User: How can a small helical binder cover exposed hydrophobic side chains while also satisfying the charged groups and free backbone beside them? That is the problem at this site on localization factor PodJL from Grimontia marina.

The target sequence is MRLLGRIYEEGLGVDKNYAIAFYYYLNAAEQGISEAQVAVALLYKQGLGVAQDYIYTIYWLEKSVDNGNTIGKYNLALLYRYGEGVDQNLTFSFDLFSEAAASGDVNSTYELAVMYESGLNN

The starting binder is NNNNIPLPVQESIIVLAMFIEEYAEELDKKYGMKITDEILLEAYFKGVKEIRKAGDNLTRTDLKKMAKRVLKEVIQ

Backbone model:
Amino acid sequence: MRLLGRIYEEGLGVDKNYAIAFYYYLNAAEQGISEAQVAVALLYKQGLGVAQDYIYTIYWLEKSVDNGNTIGKYNLALLYRYGEGVDQNLTFSFDLFSEAAASGDVNSTYELAVMYESGLNN
Amino acid sequence: NNNNIPLPVQESIIVLAMFIEEYAEELDKKYGMKITDEILLEAYFKGVKEIRKAGDNLTRTDLKKMAKRVLKEVIQ
């Protein structure tokens, strides 16, 4: 179901359709596929194929983080960094970026550098 | 019955994708083989090229065999 979600999300050999992508990603996310949990969360965040909803965005990102997904940590850290759908929490954001960077996520490494340059939390 | 009815190209593409992912899950369960999305997509595009050449002439049985073959070829 993860492959079909991506195929419809990007229009790969089929017409792009976020609602169909959401359907397939949701099925995979409910089965515990952490990459699909991130995908569902980002569809909710952007309102693609489903009405925008930060509560479900955070719910599915937390599920992906519980499963150890590095991209999930990065995206959840961004929400806390900028207070999107949650109250800003720079300490929690820094910790999540640190964990993702330790796992090799270059975007999280960049965000940590920005936070250090700005004098935000270590 | 349904496995031996030729499918339109658009349906064949979807069925191929389903069988590729199903086979990848089988390999993971049997051998602990974690197959990346990039490998799945490479196999998918390889099969889509064959489907477009074959047209509306492939059955579900054909597509299941194709899915296994294209995934094996990309893994190697």
């Amino acid at each position: 179901m993860r492959l079909l979600g991506r195929i419809y999300e990007e229009g790969l050999g089929v017409d792009k359709n976020y609602a169909i992508a959401f359907y397939y990603y949701l099925n995979a996310a409910e089965q515990g596929i952490s990459e699909a949990q991130v995908a569902v969360a980002l569809l909710y965040k952007q309102g693609l194929g489903v009405a925008q909803d930060y509560i479900y965005t955070i719910y599915w990102l937390e599920k992906s983080v519980d499963n150890g997904n590095t991209i999930g940590k990065y995206n959840l850290a961004l929400l806390y960094r900028y207070g999107e759908g949650v109250d800003q929490n720079l300490t929690f954001s820094f910790d999540l970026f640190s964990e993702a960077a330790a796992s090799g996520d270059v975007n999280s490494t960049y965000e940590l550098a920005v936070m250090y340059e700005s004098g935000l939390n270590n | 019955n349904n496995n031996n009815i030729p499918l339109p190209v658009q349906e064949s593409i979807i069925v191929l994708a389903m069988f590729i992912e199903e086979y990848a899950e089988e390999l993971d369960k049997k051998y602990g083989m974690k197959i990346t999305d990039e490998i799945l997509l490479e196999a998918y595009f390889k099969g889509v090229k064959e489907i477009r050449k074959a047209g509306d002439n492939l059955t579900r049985t054909d597509l299941k065999k194709m899915a296994k073959r294209v995934l094996k070829e990309v893994i190697q």

Reply: The site combines leucines and isoleucines with arginines, a glutamate and open loops, so both shape and polarity need matching. All structures and outcomes here are computational predictions, plausible guesses rather than measured results. Each mutant is compared with the baseline, the best design so far.

User: What do M18I and L41K do? Binder M18 grazes target L4, while L41 rests against target L3 and R6.

Reply: The pair is expected to hurt badly, and the model cannot place the binder reliably. Lysine probably suits neither a greasy leucine nor a positive arginine, though M18I may contribute.

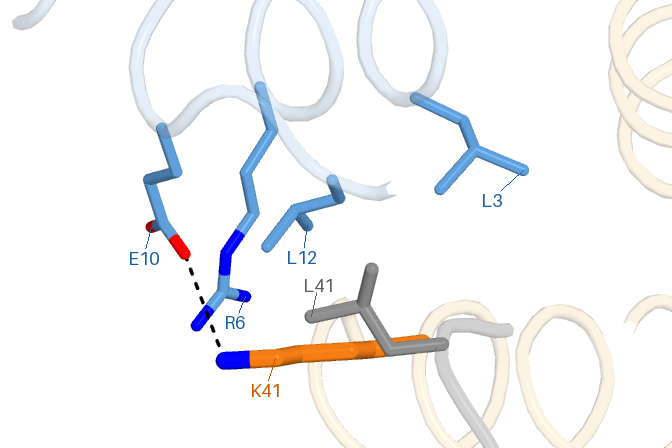
L41K near target L3, R6 and L12, with the old side chain gray, the new one orange and target residues blue. In every panel, a dashed line is a polar contact in that particular model; the description keeps to bonds found in a majority of the models.

User: What about M18Y alone, replacing that light touch on target L4?

Reply: The prediction hardly moves, so the baseline stays. Tyrosine lies against target M1, apparently for no net gain.

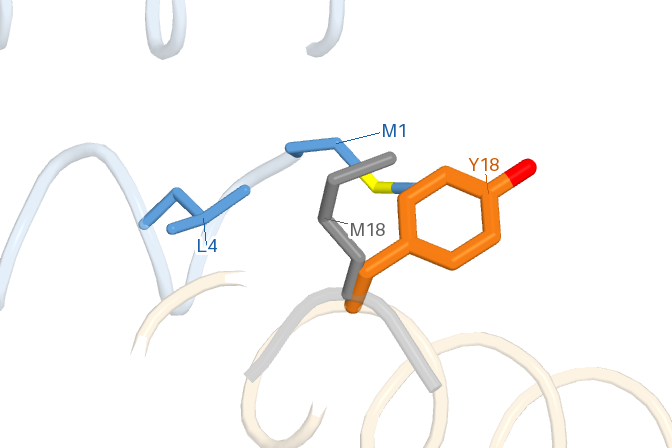
M18Y with target M1 and L4.

User: And I13S with M18Q? Binder I13 only brushes target G13 and V14, as M18 does L4.

Reply: This is a poorer predicted binder, with an uncertain placement. Making both side chains polar may remove useful hydrophobic surface at the rim.

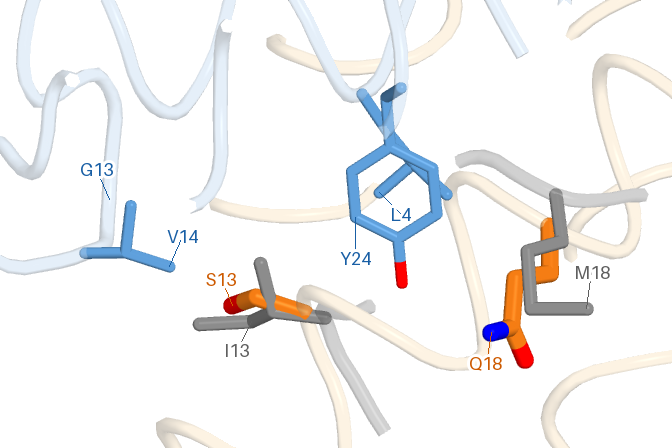
I13S and M18Q with target L4, G13 and V14.

User: Suppose M18Q comes with D37H, changing the aspartate that forms salt bridges with target R2 and R6?

Reply: It comes out behind in the prediction, without a dependable binding geometry. Histidine may be a poor partner for the arginines, but M18Q could also be responsible.

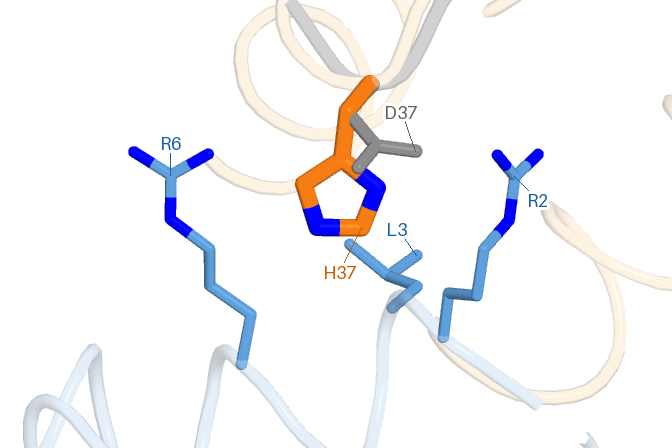
D37H with target R2, L3 and R6.

User: Next are A17G and L40M. Both original residues touch target L3, and A17 also meets L4.

Reply: They are expected to hurt, and no trustworthy arrangement emerges. Glycine removes a methyl group and tends to loosen helices, while methionine is more flexible than leucine; either might weaken the fit.

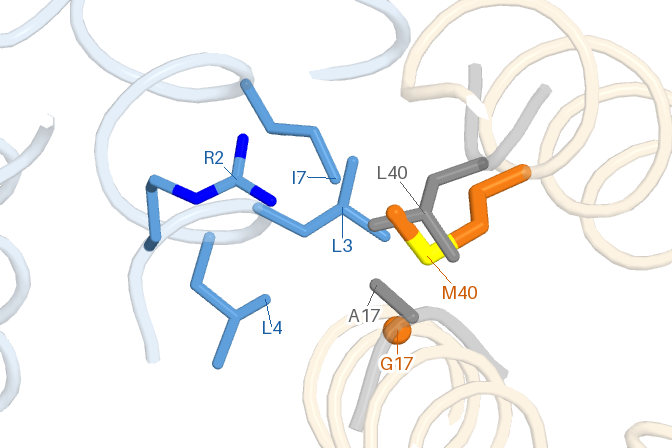
A17G and L40M with target R2, L3, L4 and I7.

User: How does E21D fare? Binder E21 lies along target M1, R2 and L3, hydrogen-bonding to their backbone.

Reply: It is a better predicted binder and becomes the baseline. Aspartate bonds to the backbone of R2, L3 and L4. The shorter side chain probably caps the start of that target helix, where backbone NH groups lack partners. Binder E25 and I35 also gain hydrogen bonds to target M1 and R2 respectively, and Y44 reaches L3.

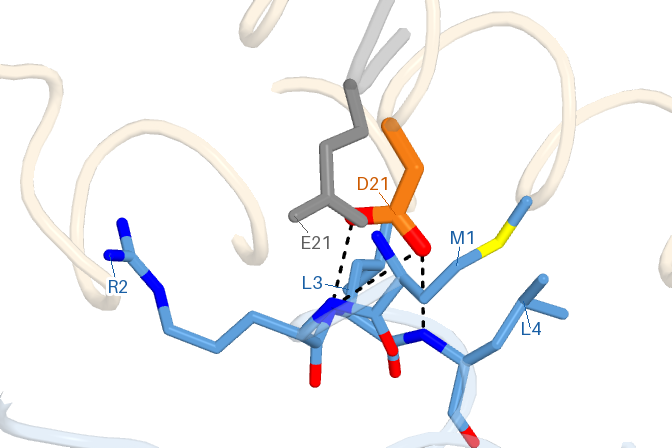
E21D with target M1, R2, L3 and L4.

User: Then I14V and D37S? Binder I14 leans on target V14, and D37 now has its salt bridge with R2.

Reply: Together they come out ahead in the prediction and are carried forward. The binder's new valine skims target L4, Y8 and V14, and the serine skims R2, R6 and E35. These faint contacts do not explain the gain, although removing a negative charge near E35 might help.

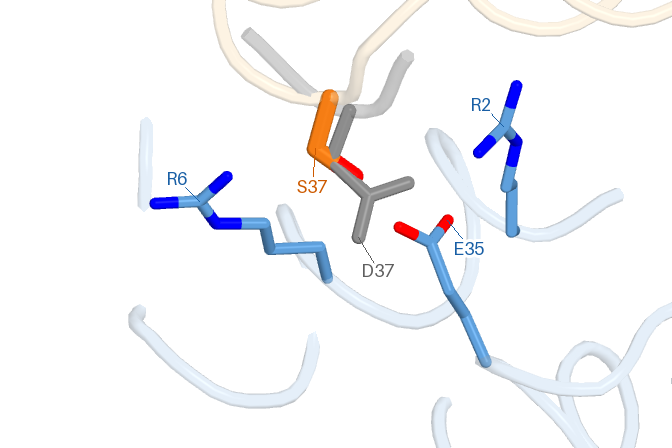
D37S with target R2, R6 and E35.

User: What about K34E and I35L in the binder's loop? K34 has no lasting contact, and the I35 backbone bonds to target R2.

Reply: The pair is expected to help, giving a new baseline. E34 settles against target I33 and S34, hydrogen-bonding to S34 and to the backbone of S34 and E35, despite E35's like charge. L35 keeps the backbone bond. Binder D28 gains a salt bridge with R2, and S37 bonds to E35. This looks like a second helix cap, though neither mutation is tested alone.

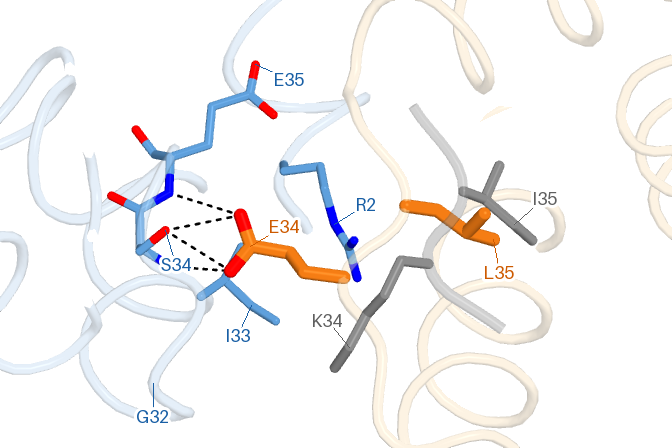
K34E and I35L with target R2, I33, S34 and E35.

User: Now I20Y and E38H? Binder I20 sits on target L3, and E38 forms a salt bridge with R6, close to E35.

Reply: This mutant falls far behind in the prediction. Tyrosine scarcely reaches L3, histidine holds no steady contact, and binder A17 loses L3 too. An ill-fitting ring and the lost salt bridge are both plausible causes.

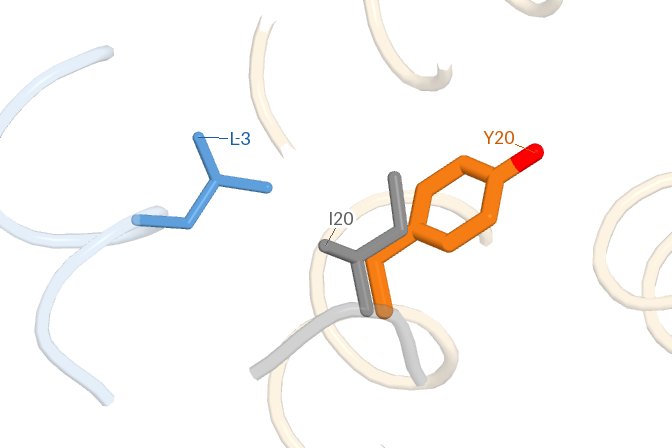
I20Y with target L3.

User: And L41I with Y44L? Binder L41 covers target L3, R6 and L12; Y44 covers L3, I7 and L12 and bonds to the L12 backbone.

Reply: Predicted binding is much poorer. I41 retains only R6, L44 only L3, and binder F45 loses L12. Uncovering the hydrophobic patch and losing the tyrosine's hydrogen bond probably explain it.

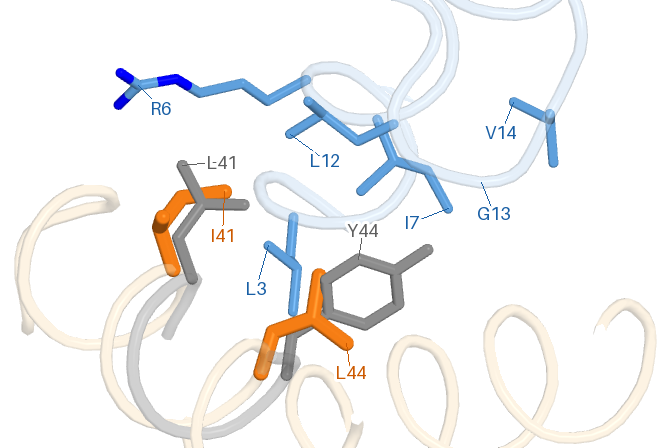
L41I and Y44L with target L3, R6, I7 and L12.

User: What does F45Y do, where the phenylalanine rests on target L12?

Reply: It comes out level in the prediction and is not kept. Tyrosine touches L12 more lightly, suggesting some tolerance at this edge.

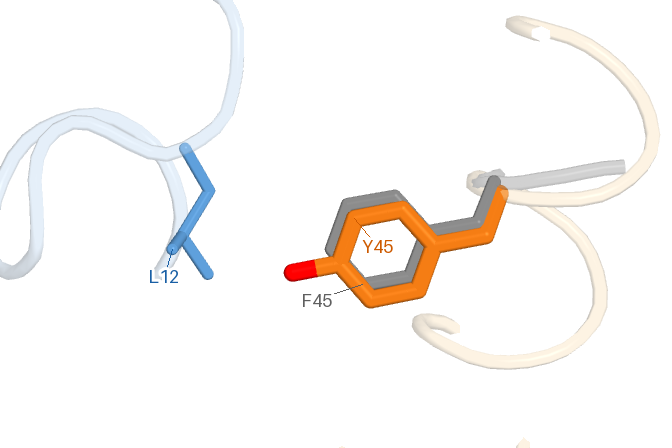
F45Y with target L12.

User: How about S37N? The serine hydrogen-bonds to target R6 and E35, and its backbone also bonds to E35.

Reply: This mutation alone is expected to hurt greatly. Asparagine merely brushes R2 and R6, binder D28 loses its salt bridge, and E34 loses part of its hold on target I33 and S34. The larger amide probably cannot fit the network that serine's small hydroxyl supports.

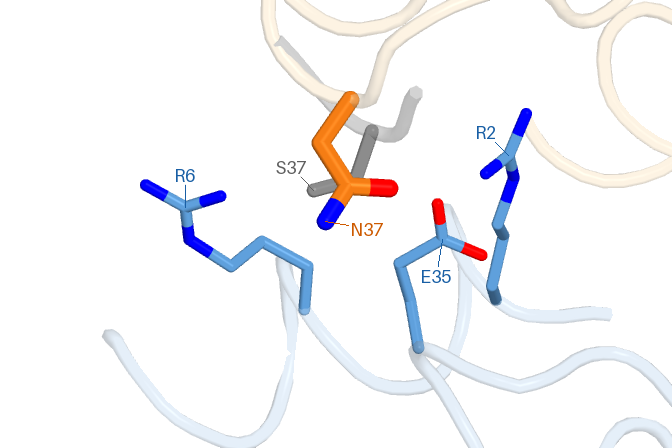
S37N with target R2, R6 and E35.

User: And Q10L with E25Y? Those binder residues bond to the backbone of target G13 and M1, respectively.

Reply: Predicted binding is about unchanged, so the baseline stands. Leucine grazes target G13 and V14, while tyrosine lies on Q31 and I33. New packing may offset the lost hydrogen bonds.

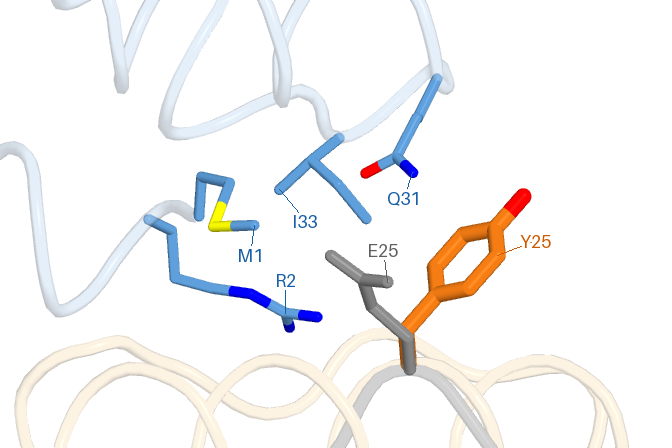
E25Y with target M1, R2, Q31 and I33.

User: What of D28S and L41F? Binder D28 pairs with target R2, and L41 contacts L3, R6 and L12.

Reply: The result is a far poorer predicted binder. Serine loses the contact, while phenylalanine keeps leucine's partners and adds I7. Binder D21 and E25 lose backbone bonds to R2 and M1, so the ring may push the binder out of position, compounding the missing salt bridge.

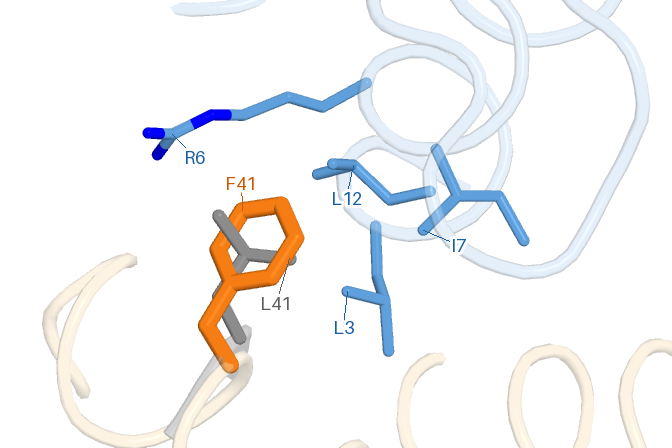
L41F with target L3, R6, I7 and L12.

User: Suppose L41F comes with E34N instead, changing the glutamate that holds target I33, S34 and E35?

Reply: That also lands far behind in the prediction. Asparagine makes no stable contact, and S37 lets go of target E35. Phenylalanine again adds I7, and D21 again loses its R2 bond. The repetition casts suspicion on L41F without isolating it.

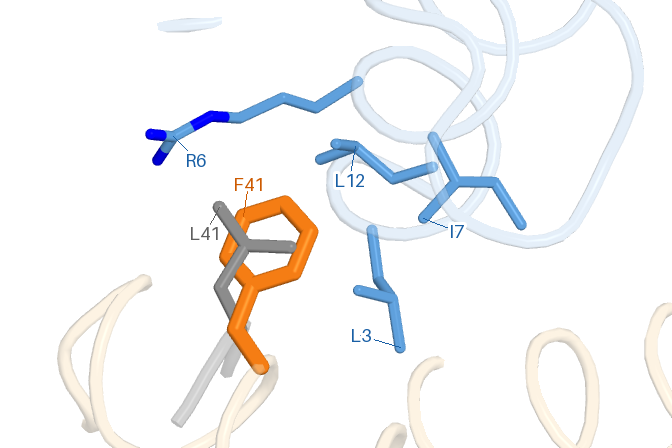
L41F with target L3, R6, I7 and L12.

User: What about E38N and L40R? Binder E38 pairs with target R6, and L40 lies against R2 and L3.

Reply: They are expected to hurt severely. N38 trades the salt bridge for a hydrogen bond to R6. R40 still touches L3 but brings positive charge close to R2. Both changes probably worsen the charge match, even though binder E25 gains a salt bridge with R2.

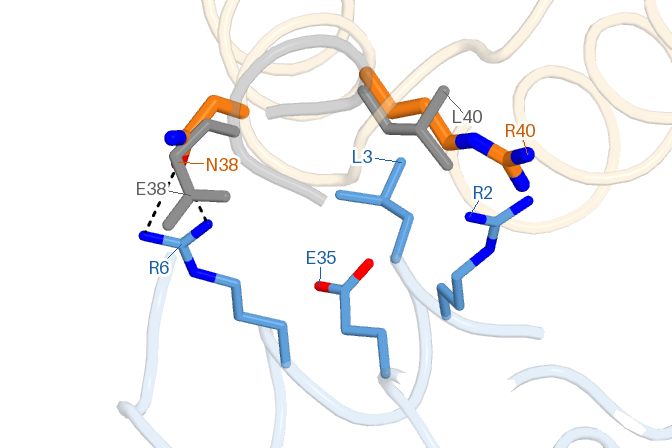
E38N and L40R with target R2, L3, R6 and E35.

User: And L35Q with L40Y? The binder's L35 backbone bonds to target R2, while L40 contacts R2 and L3.

Reply: Here the mutant is a much poorer predicted binder. Q35 keeps the backbone bond, but Y40 only skims R2 and L3. The ring may fit badly, or glutamine may unsettle the binder's loop.

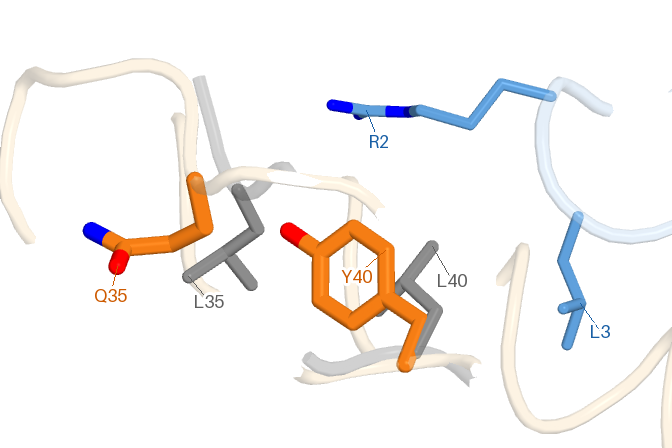
L35Q and L40Y with target R2 and L3.

User: How do Q10S and E34K fare? Binder Q10 bonds to the target G13 backbone, and E34 grips I33, S34 and E35.

Reply: They come out behind in the prediction. Neither new residue keeps a steady contact, and binder D28 loses R2 while L41 loses L3. Lysine cannot accept backbone hydrogen bonds as glutamate does, which likely outweighs any attraction to target E35, though Q10S may share the cost.

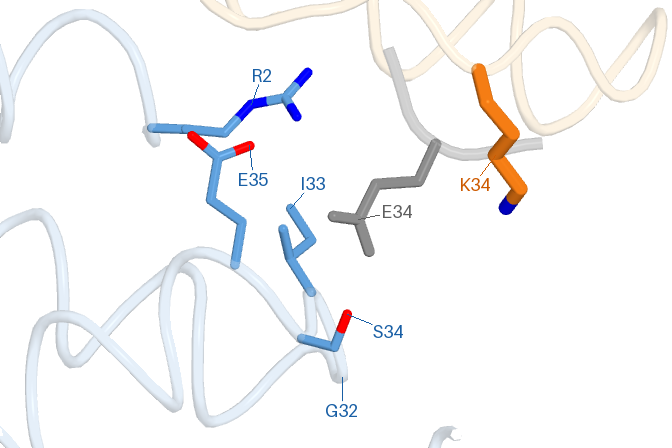
E34K with target R2, I33, S34 and E35.

User: Which design is best overall, and what does this target want?

Reply: The best carries I14V, E21D, K34E, I35L and D37S. It is a far better predicted binder than the start, with a confidently modelled interface.

Its sequence is NNNNIPLPVQESIVVLAMFIDEYAEELDKKYGMELTSEILLEAYFKGVKEIRKAGDNLTRTDLKKMAKRVLKEVIQ

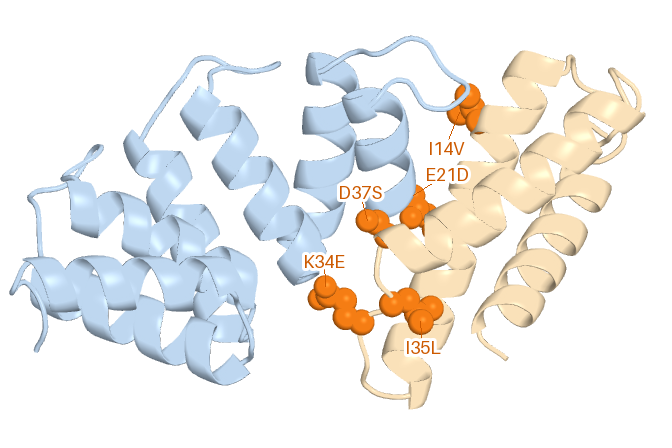
The final complex, with the target pale blue, the binder pale orange and side chains changed from the start as orange spheres.

The predictions favor a close hydrophobic fit over target L3, L4, I7 and L12, supplied by binder A17, I20, L40, L41, Y44 and F45, with Y44 also bonding to backbone. Around that patch, they favor acidic side chains against exposed target backbone, aspartate at binder position 21 and glutamate at 34. Binder D28 and E38 balance target R2 and R6, while a small serine at 37 links R6 and E35.

Binder positions 10, 18, 25 and 45 tolerate some substitutions. The predictions argue against asparagine at 37 and, less certainly because the mutations come in pairs, against aromatic rings at 20, 40 or 41, positive charge at 34, 40 or 41, and removing the tyrosine at 44.